Client: The target is an archaeal peptidyl-tRNA hydrolase: MTMVMVTRRDLKLSVGKLAAQCGHAVMECALRAKKEIPRSLEKYRREGARKIVLTVKNLKDLELLYDQVQGYGMICHLVRDAGHTEIPSGTVTVLGIGPASRKEIDKFTSELQLH

The starting nanobody is: QVQLQESGGGLVQPGSSLRLSCAASGFDFDLYPMHWVRQAPGKGPEWVSIISAFSRLTNYATSVKGRFSISRDNPSKTLYLQMNSLRPEDSAVYYCARAHYYINEEGDIIVVIDYRGQGTQVTVSS

Predicted structure:
Amino acid sequence: MTMVMVTRRDLKLSVGKLAAQCGHAVMECALRAKKEIPRSLEKYRREGARKIVLTVKNLKDLELLYDQVQGYGMICHLVRDAGHTEIPSGTVTVLGIGPASRKEIDKFTSELQLH
Amino acid sequence: QVQLQESGGGLVQPGSSLRLSCAASGFDFDLYPMHWVRQAPGKGPEWVSIISAFSRLTNYATSVKGRFSISRDNPSKTLYLQMNSLRPEDSAVYYCARAHYYINEEGDIIVVIDYRGQGTQVTVSS
């Protein structure tokens, strides 16, 4: 079981901002998993709650990935920043995916770069 | 407050076209897939169509495929359904919905309707 956070290379977020955005994605994915796939979430937690941060080049690539993962029916969440000084208000920053099996997640993320 | 408001329904003859609209407010419209669902008198709800958040994926119930076209305009927060070649069996209340689906641990597809509007009536009769 794993969870993936996909970030945008073009945003160049500070470490603290990136960490907070990823934390939001993890929280929303976990809350959905608790409600919808509770046994799988519990397995994910027992296995150590593995998290990987990957990147895509830009917003268009993130949007495509989001539409594809949603169309597959995997738990995911797209984070929109609330309007801070580092980036424009409403900017899409991070896509959270999972928790899900590595096999399922790899279908969408196997070619992506590590952050 | 999440609001979805459908419009564009009416009474038409078989073979006619209608275009339904749905105005959305109170949520980040462009981050959610959107659906059309319809309900005829005395029947349960029937899923009609989905469009992904960024319009890259669309799908239709087999009963409407080739006749209906879903679209969205994210800047104006509006969802559309173009209905062509209407038939009497298309008569129903049409609902705009924010919904999602997931595959549960048993492998079943579960559809969750987060919000829907009050609906717009479409009546196709001679």
């Amino acid at each position: 079981m794993t969870m993936v956070m996909v970030t945008r290379r073009d945003l160049k977020l500070s470490v603290g901002k990136l960490a907070a955005q990823c934390g939001h994605a993890v929280m929303e994915c976990a809350l959905r998993a608790k409600k919808e796939i509770p046994r799988s979430l519990e397995k994910y937690r027992r296995e150590g709650a593995r998290k990987i941060v990957l990147t895509v080049k830009n917003l268009k690539d993130l949007e495509l990935l989001y539409d594809q993962v949603q169309g597959y029916g995997m738990i995911c969440h797209l984070v929109r920043d609330a309007g801070h000084t580092e980036i424009p208000s409403g900017t899409v920053t991070v896509l959270g995916i999972g928790p899900a099996s590595r096999k399922e997640i790899d279908k969408f993320t196997s070619e992506l770069q590590l952050h | 407050q999440v609001q979805l408001q459908e419009s564009g329904g009416g009474l038409v003859q078989p073979g006619s076209s209608l275009r339904l609209s749905c105005a959305a407010s109170g949520f980040d419209f462009d981050l959610y897939p959107m659906h059309w669902v319809r309900q005829a008198p005395g029947k349960g709800p029937e899923w009609v169509s989905i469009i992904s958040a960024f319009s890259r994926l669309t799908n239709y119930a087999t009963s409407v495929k080739g006749r209906f076209s879903i679209s969205r305009d994210n800047p104006s927060k509006t969802l559309y359904l173009q209905m062509n070649s209407l038939r009497p069996e298309d008569s129903a209340v049409y609902y705009c919905a924010r919904a999602h689906y997931y595959i549960n641990e048993e492998g079943d597809i579960i559809v969750v309707i987060d919000y829907r509007g009050q609906g717009t009536q479409v009546t196709v009769s001679s």

Consultant: Every structure and binding outcome here is a prediction, and none is measured.

Client: Numbering sequentially along each chain, the first trial changes binder Phe54 to Asn in CDR2. What happens?

Consultant: The result is a far poorer predicted binder, so the starting design remains the template on which changes are made. Phe54 rests against target Glu63, Tyr66, Asp67 and Leu78, and its backbone hydrogen-bonds to Asp67. With Asn, no reliable pose emerges, suggesting that a small amide cannot replace the ring's broad packing.

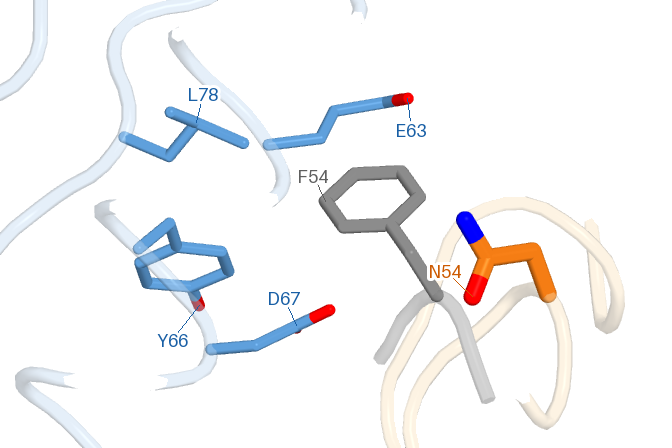
Binder Phe54 to Asn by target Glu63, Tyr66, Asp67 and Leu78, with the old side chain gray, the new orange and target residues blue. These views use one predicted model apiece and draw its polar contacts as dashes; only those that persist from model to model count as bonds in the text.

Client: What about Tyr101 to Gln with Glu105 to Ile, in the binder's CDR3?

Consultant: That makes a poorer predicted binder. Gln101 hydrogen-bonds to the target backbone at Gln70 and Gly71, but lacks the tyrosine's packing against Gly71 and Gly73. Glu105 touches target Ile37, forms a salt bridge with Arg39 and hydrogen-bonds to Arg39 and Ser40, while Ile105 holds nothing consistently. Either change could be responsible.

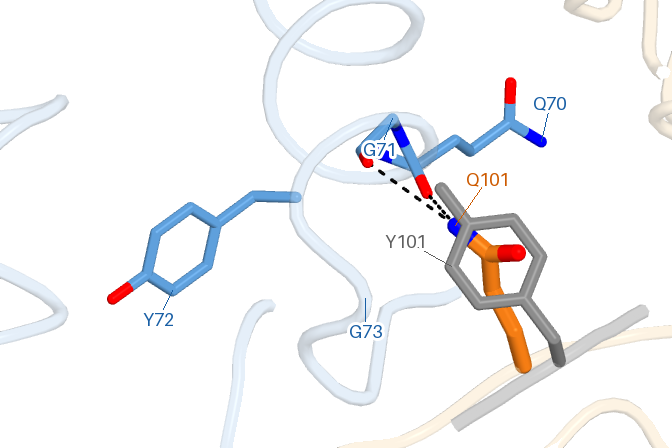
Binder Tyr101 to Gln, with target Gln70, Gly71, Tyr72 and Gly73.

Client: And binder Leu31 to Glu, in CDR1, together with Phe54 to Tyr?

Consultant: This pair is a poorer predicted binder. In the template, Leu31 lies against target Leu78 and Arg80, with a backbone hydrogen bond to Tyr66, and Phe54 shares Leu78. The variant cannot be placed reliably, and this trial cannot separate the two changes.

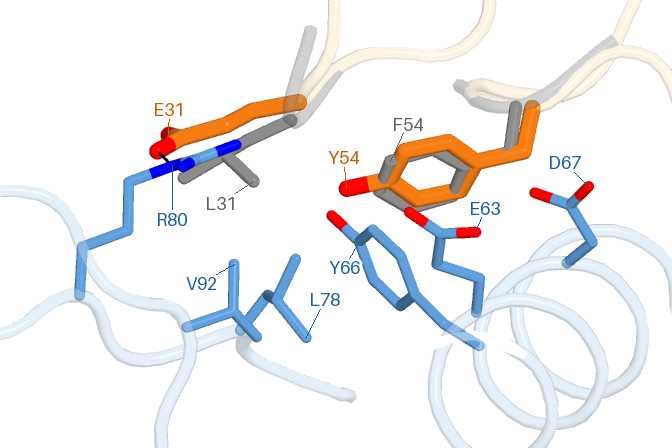
Binder Leu31 to Glu and Phe54 to Tyr, around target Tyr66, Asp67, Leu78 and Arg80.

Client: How does binder Tyr102 to Asn fare in CDR3?

Consultant: Predicted binding is about the same, and the template stays. Both residues touch target Glu36, and Asn adds a hydrogen bond to it. Meanwhile binder Tyr101 loses target Gly71 and Gly73, which may offset the gain.

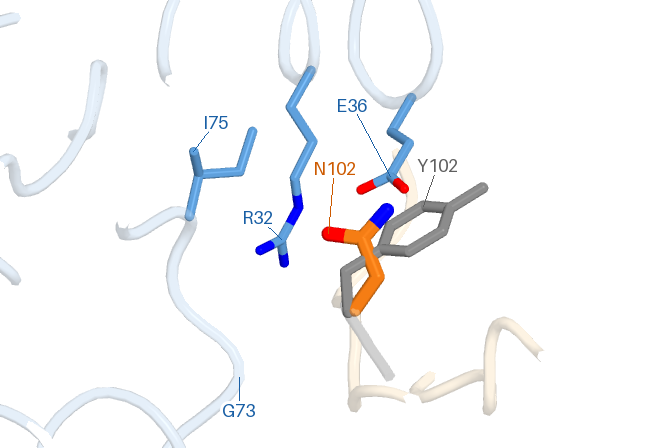
Binder Tyr102 to Asn, near target Arg32, Glu36, Gly73 and Ile75.

Client: What does binder Glu105 to Trp do?

Consultant: It gives a poorer predicted binder. The glutamate's contacts with target Ile37, Arg39 and Ser40 vanish, and Trp finds no lasting partner. That site probably prefers a hydrogen-bond acceptor, which the indole ring does not supply.

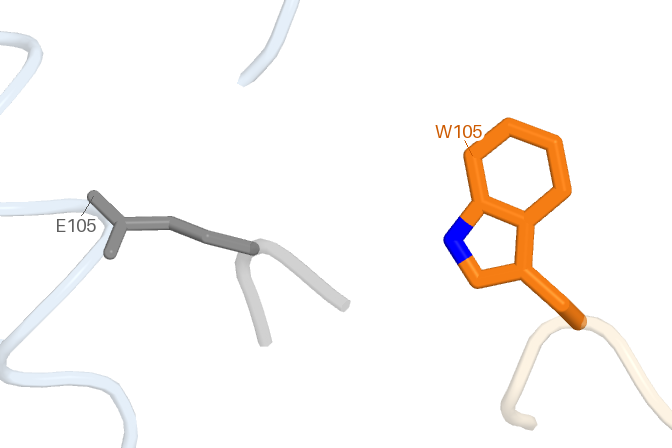
Binder Glu105 to Trp, with the old binder laid onto the new pose and no target residue near enough to draw.

Client: Next is His100 to Lys, in the binder's CDR3.

Consultant: It is a comparable predicted binder and is not kept. His100 hydrogen-bonds to target Glu36, which Lys only grazes despite its opposite charge. Elsewhere, binder Ile103 gains a backbone hydrogen bond with target Gly73, while binder Glu105 loses a bond to target Ser40.

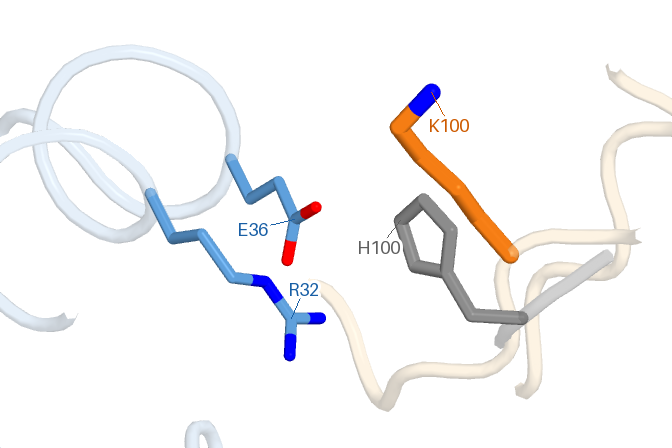
Binder His100 to Lys, beside target Arg32 and Glu36.

Client: Suppose binder Leu31 to Gln is paired with Phe54 to Asn?

Consultant: A far poorer predicted binder results. Both hydrophobic side chains that meet target Leu78 become polar, and the pose is uncertain. Asn54 alone is already very costly, so the part played by Gln31 is unknown.

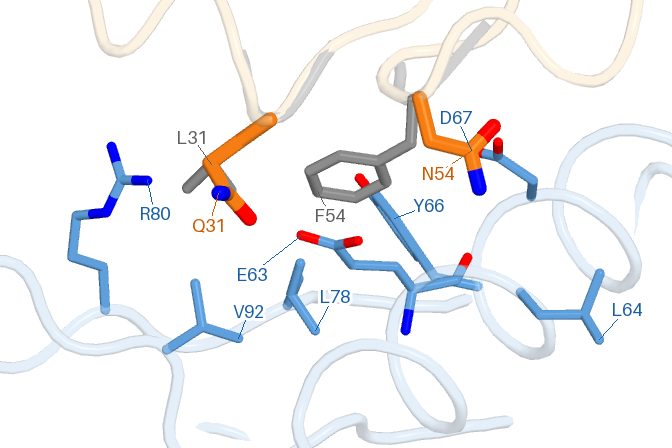
Binder Leu31 to Gln and Phe54 to Asn, laid onto the earlier pose by target Tyr66, Asp67, Leu78 and Arg80.

Client: What about binder Asp28 to Glu in CDR1?

Consultant: As a predicted binder it is level with the template, which stays. Asp28 hardly reaches target Arg80, whereas the longer Glu forms a salt bridge with it. However, binder Arg56 loses its bridge to target Glu63, perhaps an even trade.

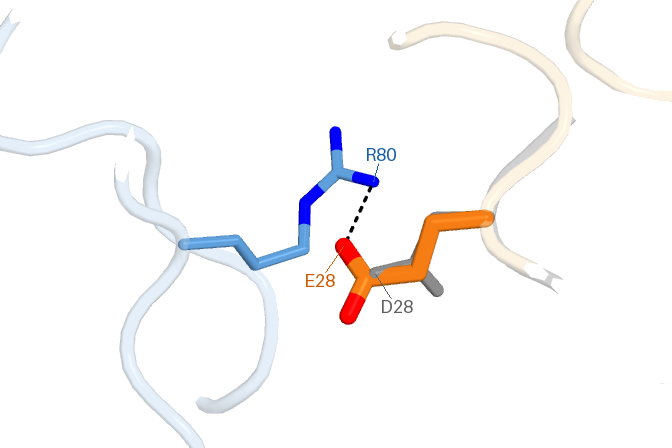
Binder Asp28 to Glu, with target Arg80.

Client: And binder Pro33 to Asn, in CDR1, with Glu105 to Phe?

Consultant: Together they yield a far poorer predicted binder. The template sets Pro33 against target Gln70 and Glu105 against target Ile37, Arg39 and Ser40. The variant has no dependable pose, so contacts cannot show which change matters more.

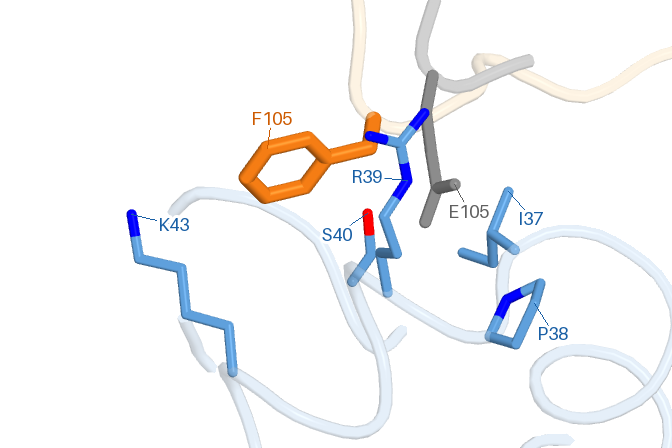
Binder Glu105 to Phe, by target Ile37, Pro38, Arg39, Ser40 and Lys43.

Client: What does binder Leu31 to Glu do alone?

Consultant: It is a poorer predicted binder, again without a trustworthy pose. A carboxylate presumably suits the surface at target Leu78 less than leucine does, even with Arg80 nearby. Since this change suffices for a decline, its earlier pairing says little about binder Tyr54.

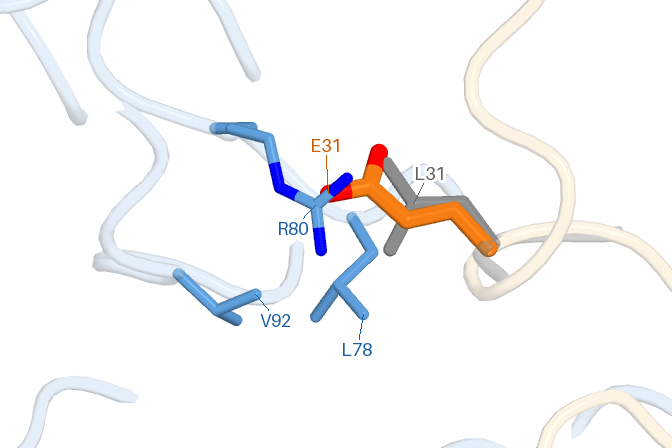
Binder Leu31 to Glu, laid onto the earlier pose beside target Leu78, Arg80 and Val92.

Client: And binder Leu31 to Phe?

Consultant: This is a better predicted binder, and it becomes the template. Phe keeps leucine's contacts with target Tyr66, Leu78 and Arg80 and also reaches Val92, so it probably covers the hydrophobic patch more fully. Binder Ile103 gains a backbone hydrogen bond with target Gly73, although binder Arg56 loses its bridge to target Glu63.

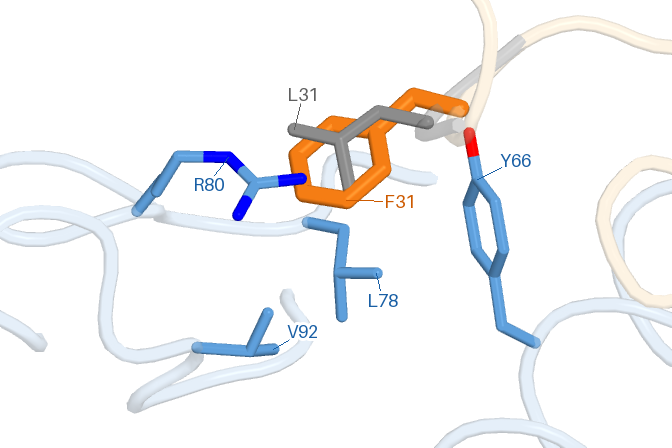
Binder Leu31 to Phe, among target Tyr66, Leu78, Arg80 and Val92.

Client: How about Ser55 to Asp in the binder's CDR2?

Consultant: The variant is a poorer predicted binder than the new template. Both residues only brush target Asp67, so the contacts do not explain it. Repulsion between neighboring carboxylates is one possibility.

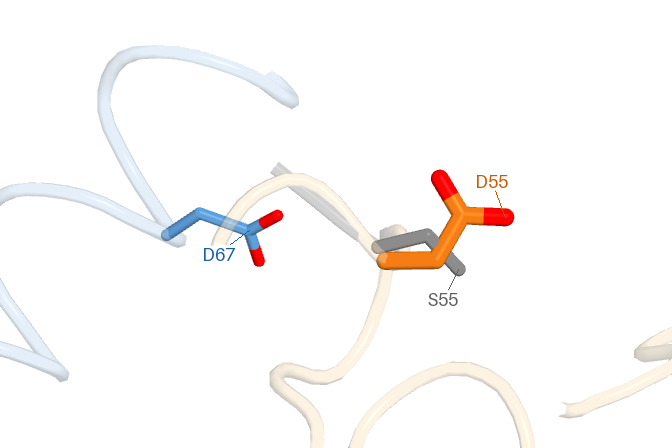
Binder Ser55 to Asp, near target Asp67.

Client: What comes of binder Glu105 to Asp?

Consultant: A better predicted binder, so Asp105 joins Phe31 in the template. Asp still touches target Ile37 and Arg39 and hydrogen-bonds to the backbone of Arg39 and Ser40. It gives up the Arg39 salt bridge but adds a bond to the Ser40 side chain, while the backbone of binder Phe31 gains one to target Gln70. The shorter acid may seat the loop more snugly.

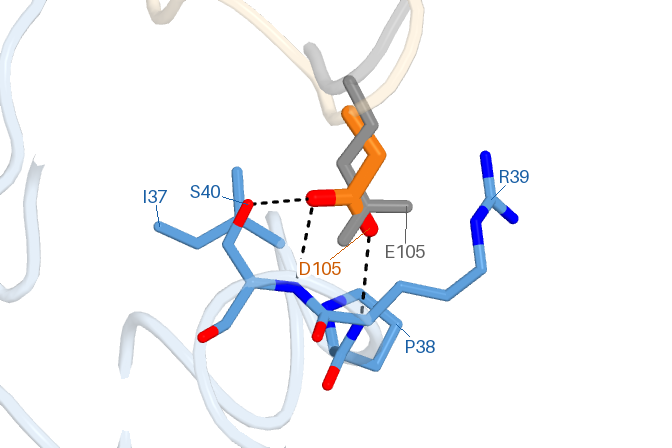
Binder Glu105 to Asp, with target Ile37, Pro38, Arg39 and Ser40.

Client: Next is binder Phe31 to Asp.

Consultant: That leaves a poorer predicted binder. The ring's packing against target Leu78, Arg80 and Val92 disappears, and Asp makes no stable contact. Binder Asp28 and Asp30 also lose their salt bridges to target Arg80, which suggests that a hydrophobic anchor helps position them.

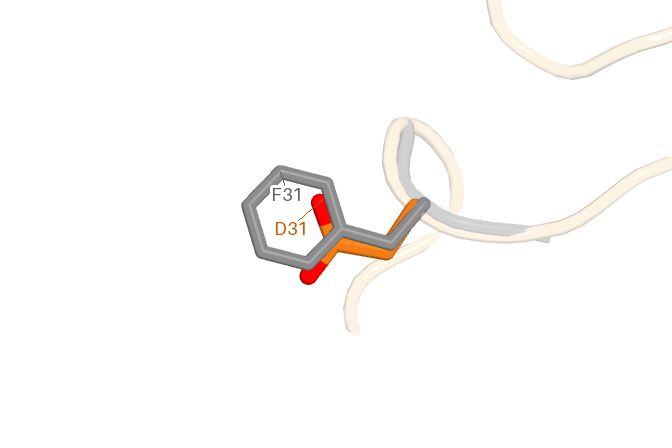
Binder Phe31 to Asp, with the old binder laid onto the new pose and no target residue within drawing range.

Client: And binder Asp105 to Val?

Consultant: Val makes it a far poorer predicted binder. Its side chain cannot take over the hydrogen bonds to target Arg39 and Ser40, and it settles against nothing else. The bond between binder Ile103 and target Gly73 also goes, as does the bridge between binder Asp30 and target Arg80.

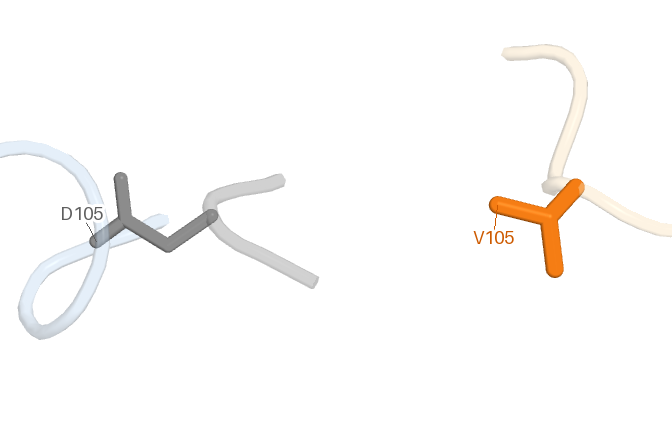
Binder Asp105 to Val, with the old binder laid onto the new pose and no target residue close enough to show.

Client: What about binder Tyr32 to Glu in CDR1, with Arg56 to Ser in CDR2?

Consultant: The pair is a better predicted binder, and both changes enter the template. Neither Tyr32 nor Glu32 has a persistent target contact. Ser56 gives up arginine's packing against target Leu64, but keeps its contacts with Asp67 and adds a side-chain hydrogen bond there. Binder Phe31 also gains packing against target Tyr66. A small hydroxyl plausibly suits that aspartate, but neither change is tested alone.

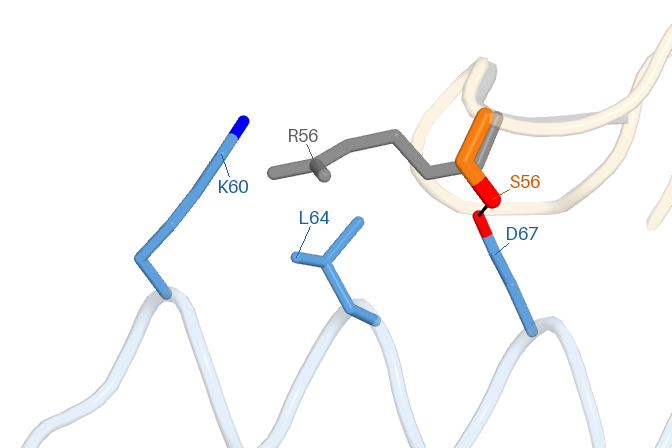
Binder Arg56 to Ser, by target Lys60, Leu64 and Asp67.

Client: How does binder Asp105 to Trp fare?

Consultant: It is a far poorer predicted binder. Trp lies against target Met1, Ser40 and Lys43, with a backbone hydrogen bond to Ser40. That new surface apparently cannot make up for the carboxylate's bonds to target Arg39 and Ser40.

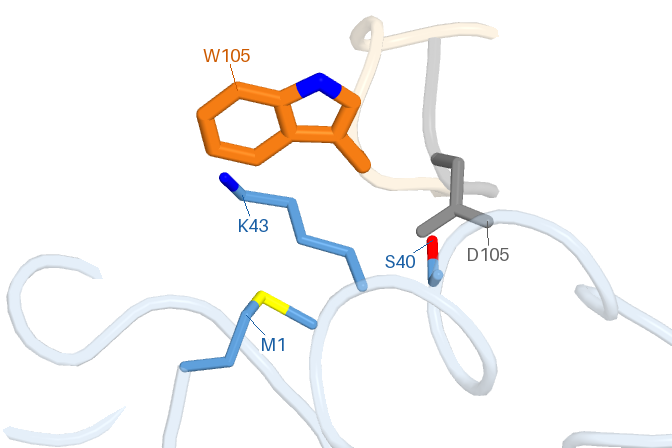
Binder Asp105 to Trp, with the old binder laid onto the new pose near target Met1, Ser40 and Lys43.

Client: And binder Asp105 to Ile?

Consultant: Ile gives a poorer predicted binder. It touches target Met1 and Lys43, and its backbone bonds to Ser40, but the aspartate's side-chain hydrogen bonds are gone. Binder Glu106 also loses its salt bridge to target Arg39. Packing again seems a weak substitute for polar contacts.

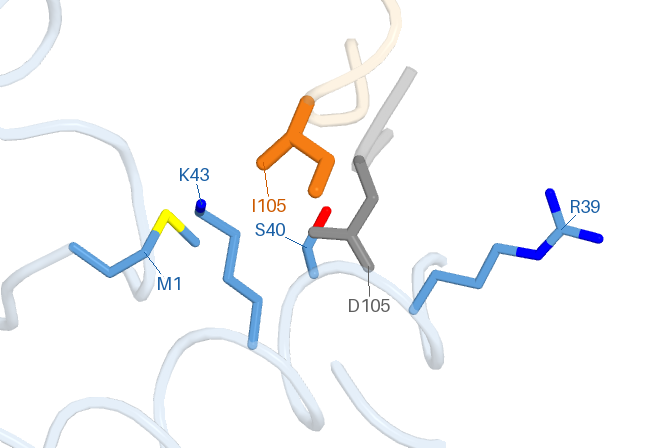
Binder Asp105 to Ile, with the old binder laid onto the new pose near target Met1, Arg39, Ser40 and Lys43.

Client: Which design is best overall?

Consultant: The template carrying Leu31 to Phe, Tyr32 to Glu, Arg56 to Ser and Glu105 to Asp. It is a far better predicted binder than the start, with a confidently modelled interface: QVQLQESGGGLVQPGSSLRLSCAASGFDFDFEPMHWVRQAPGKGPEWVSIISAFSSLTNYATSVKGRFSISRDNPSKTLYLQMNSLRPEDSAVYYCARAHYYINDEGDIIVVIDYRGQGTQVTVSS

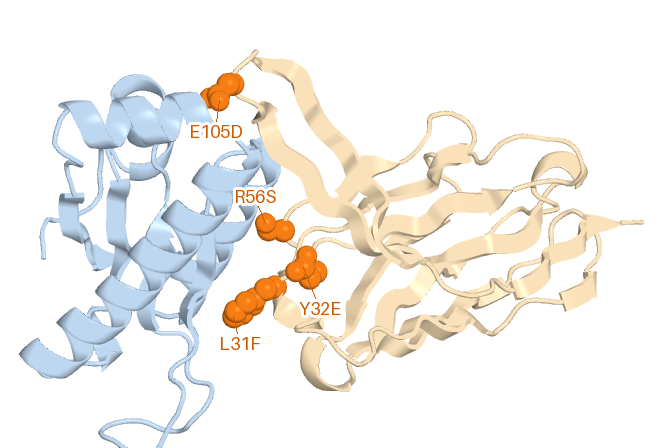
The final complex, with the target pale blue, the binder pale orange and side chains that differ from the start as orange spheres.

Client: What does this target want from a binder?

Consultant: The predictions favor hydrophobic rings at binder positions 31 and 54. Both phenylalanines meet target Tyr66 and Leu78, and Phe31 extends to Arg80 and Val92. They also favor an acid at binder position 105, preferably Asp, to accept hydrogen bonds from target Arg39 and Ser40.

Around these anchors, binder Ser52, Ser56 and the CDR2 backbone hydrogen-bond to target Asp67, while binder Asp28 and Asp30 pair with target Arg80. Binder Ser56 is supported only in combination with Glu32, and the changes tried at binder positions 28, 100 and 102 make little difference.

On the binder, the predictions argue against an acid at 31, Asn at 54, Asp at 55 and hydrophobic side chains at 105.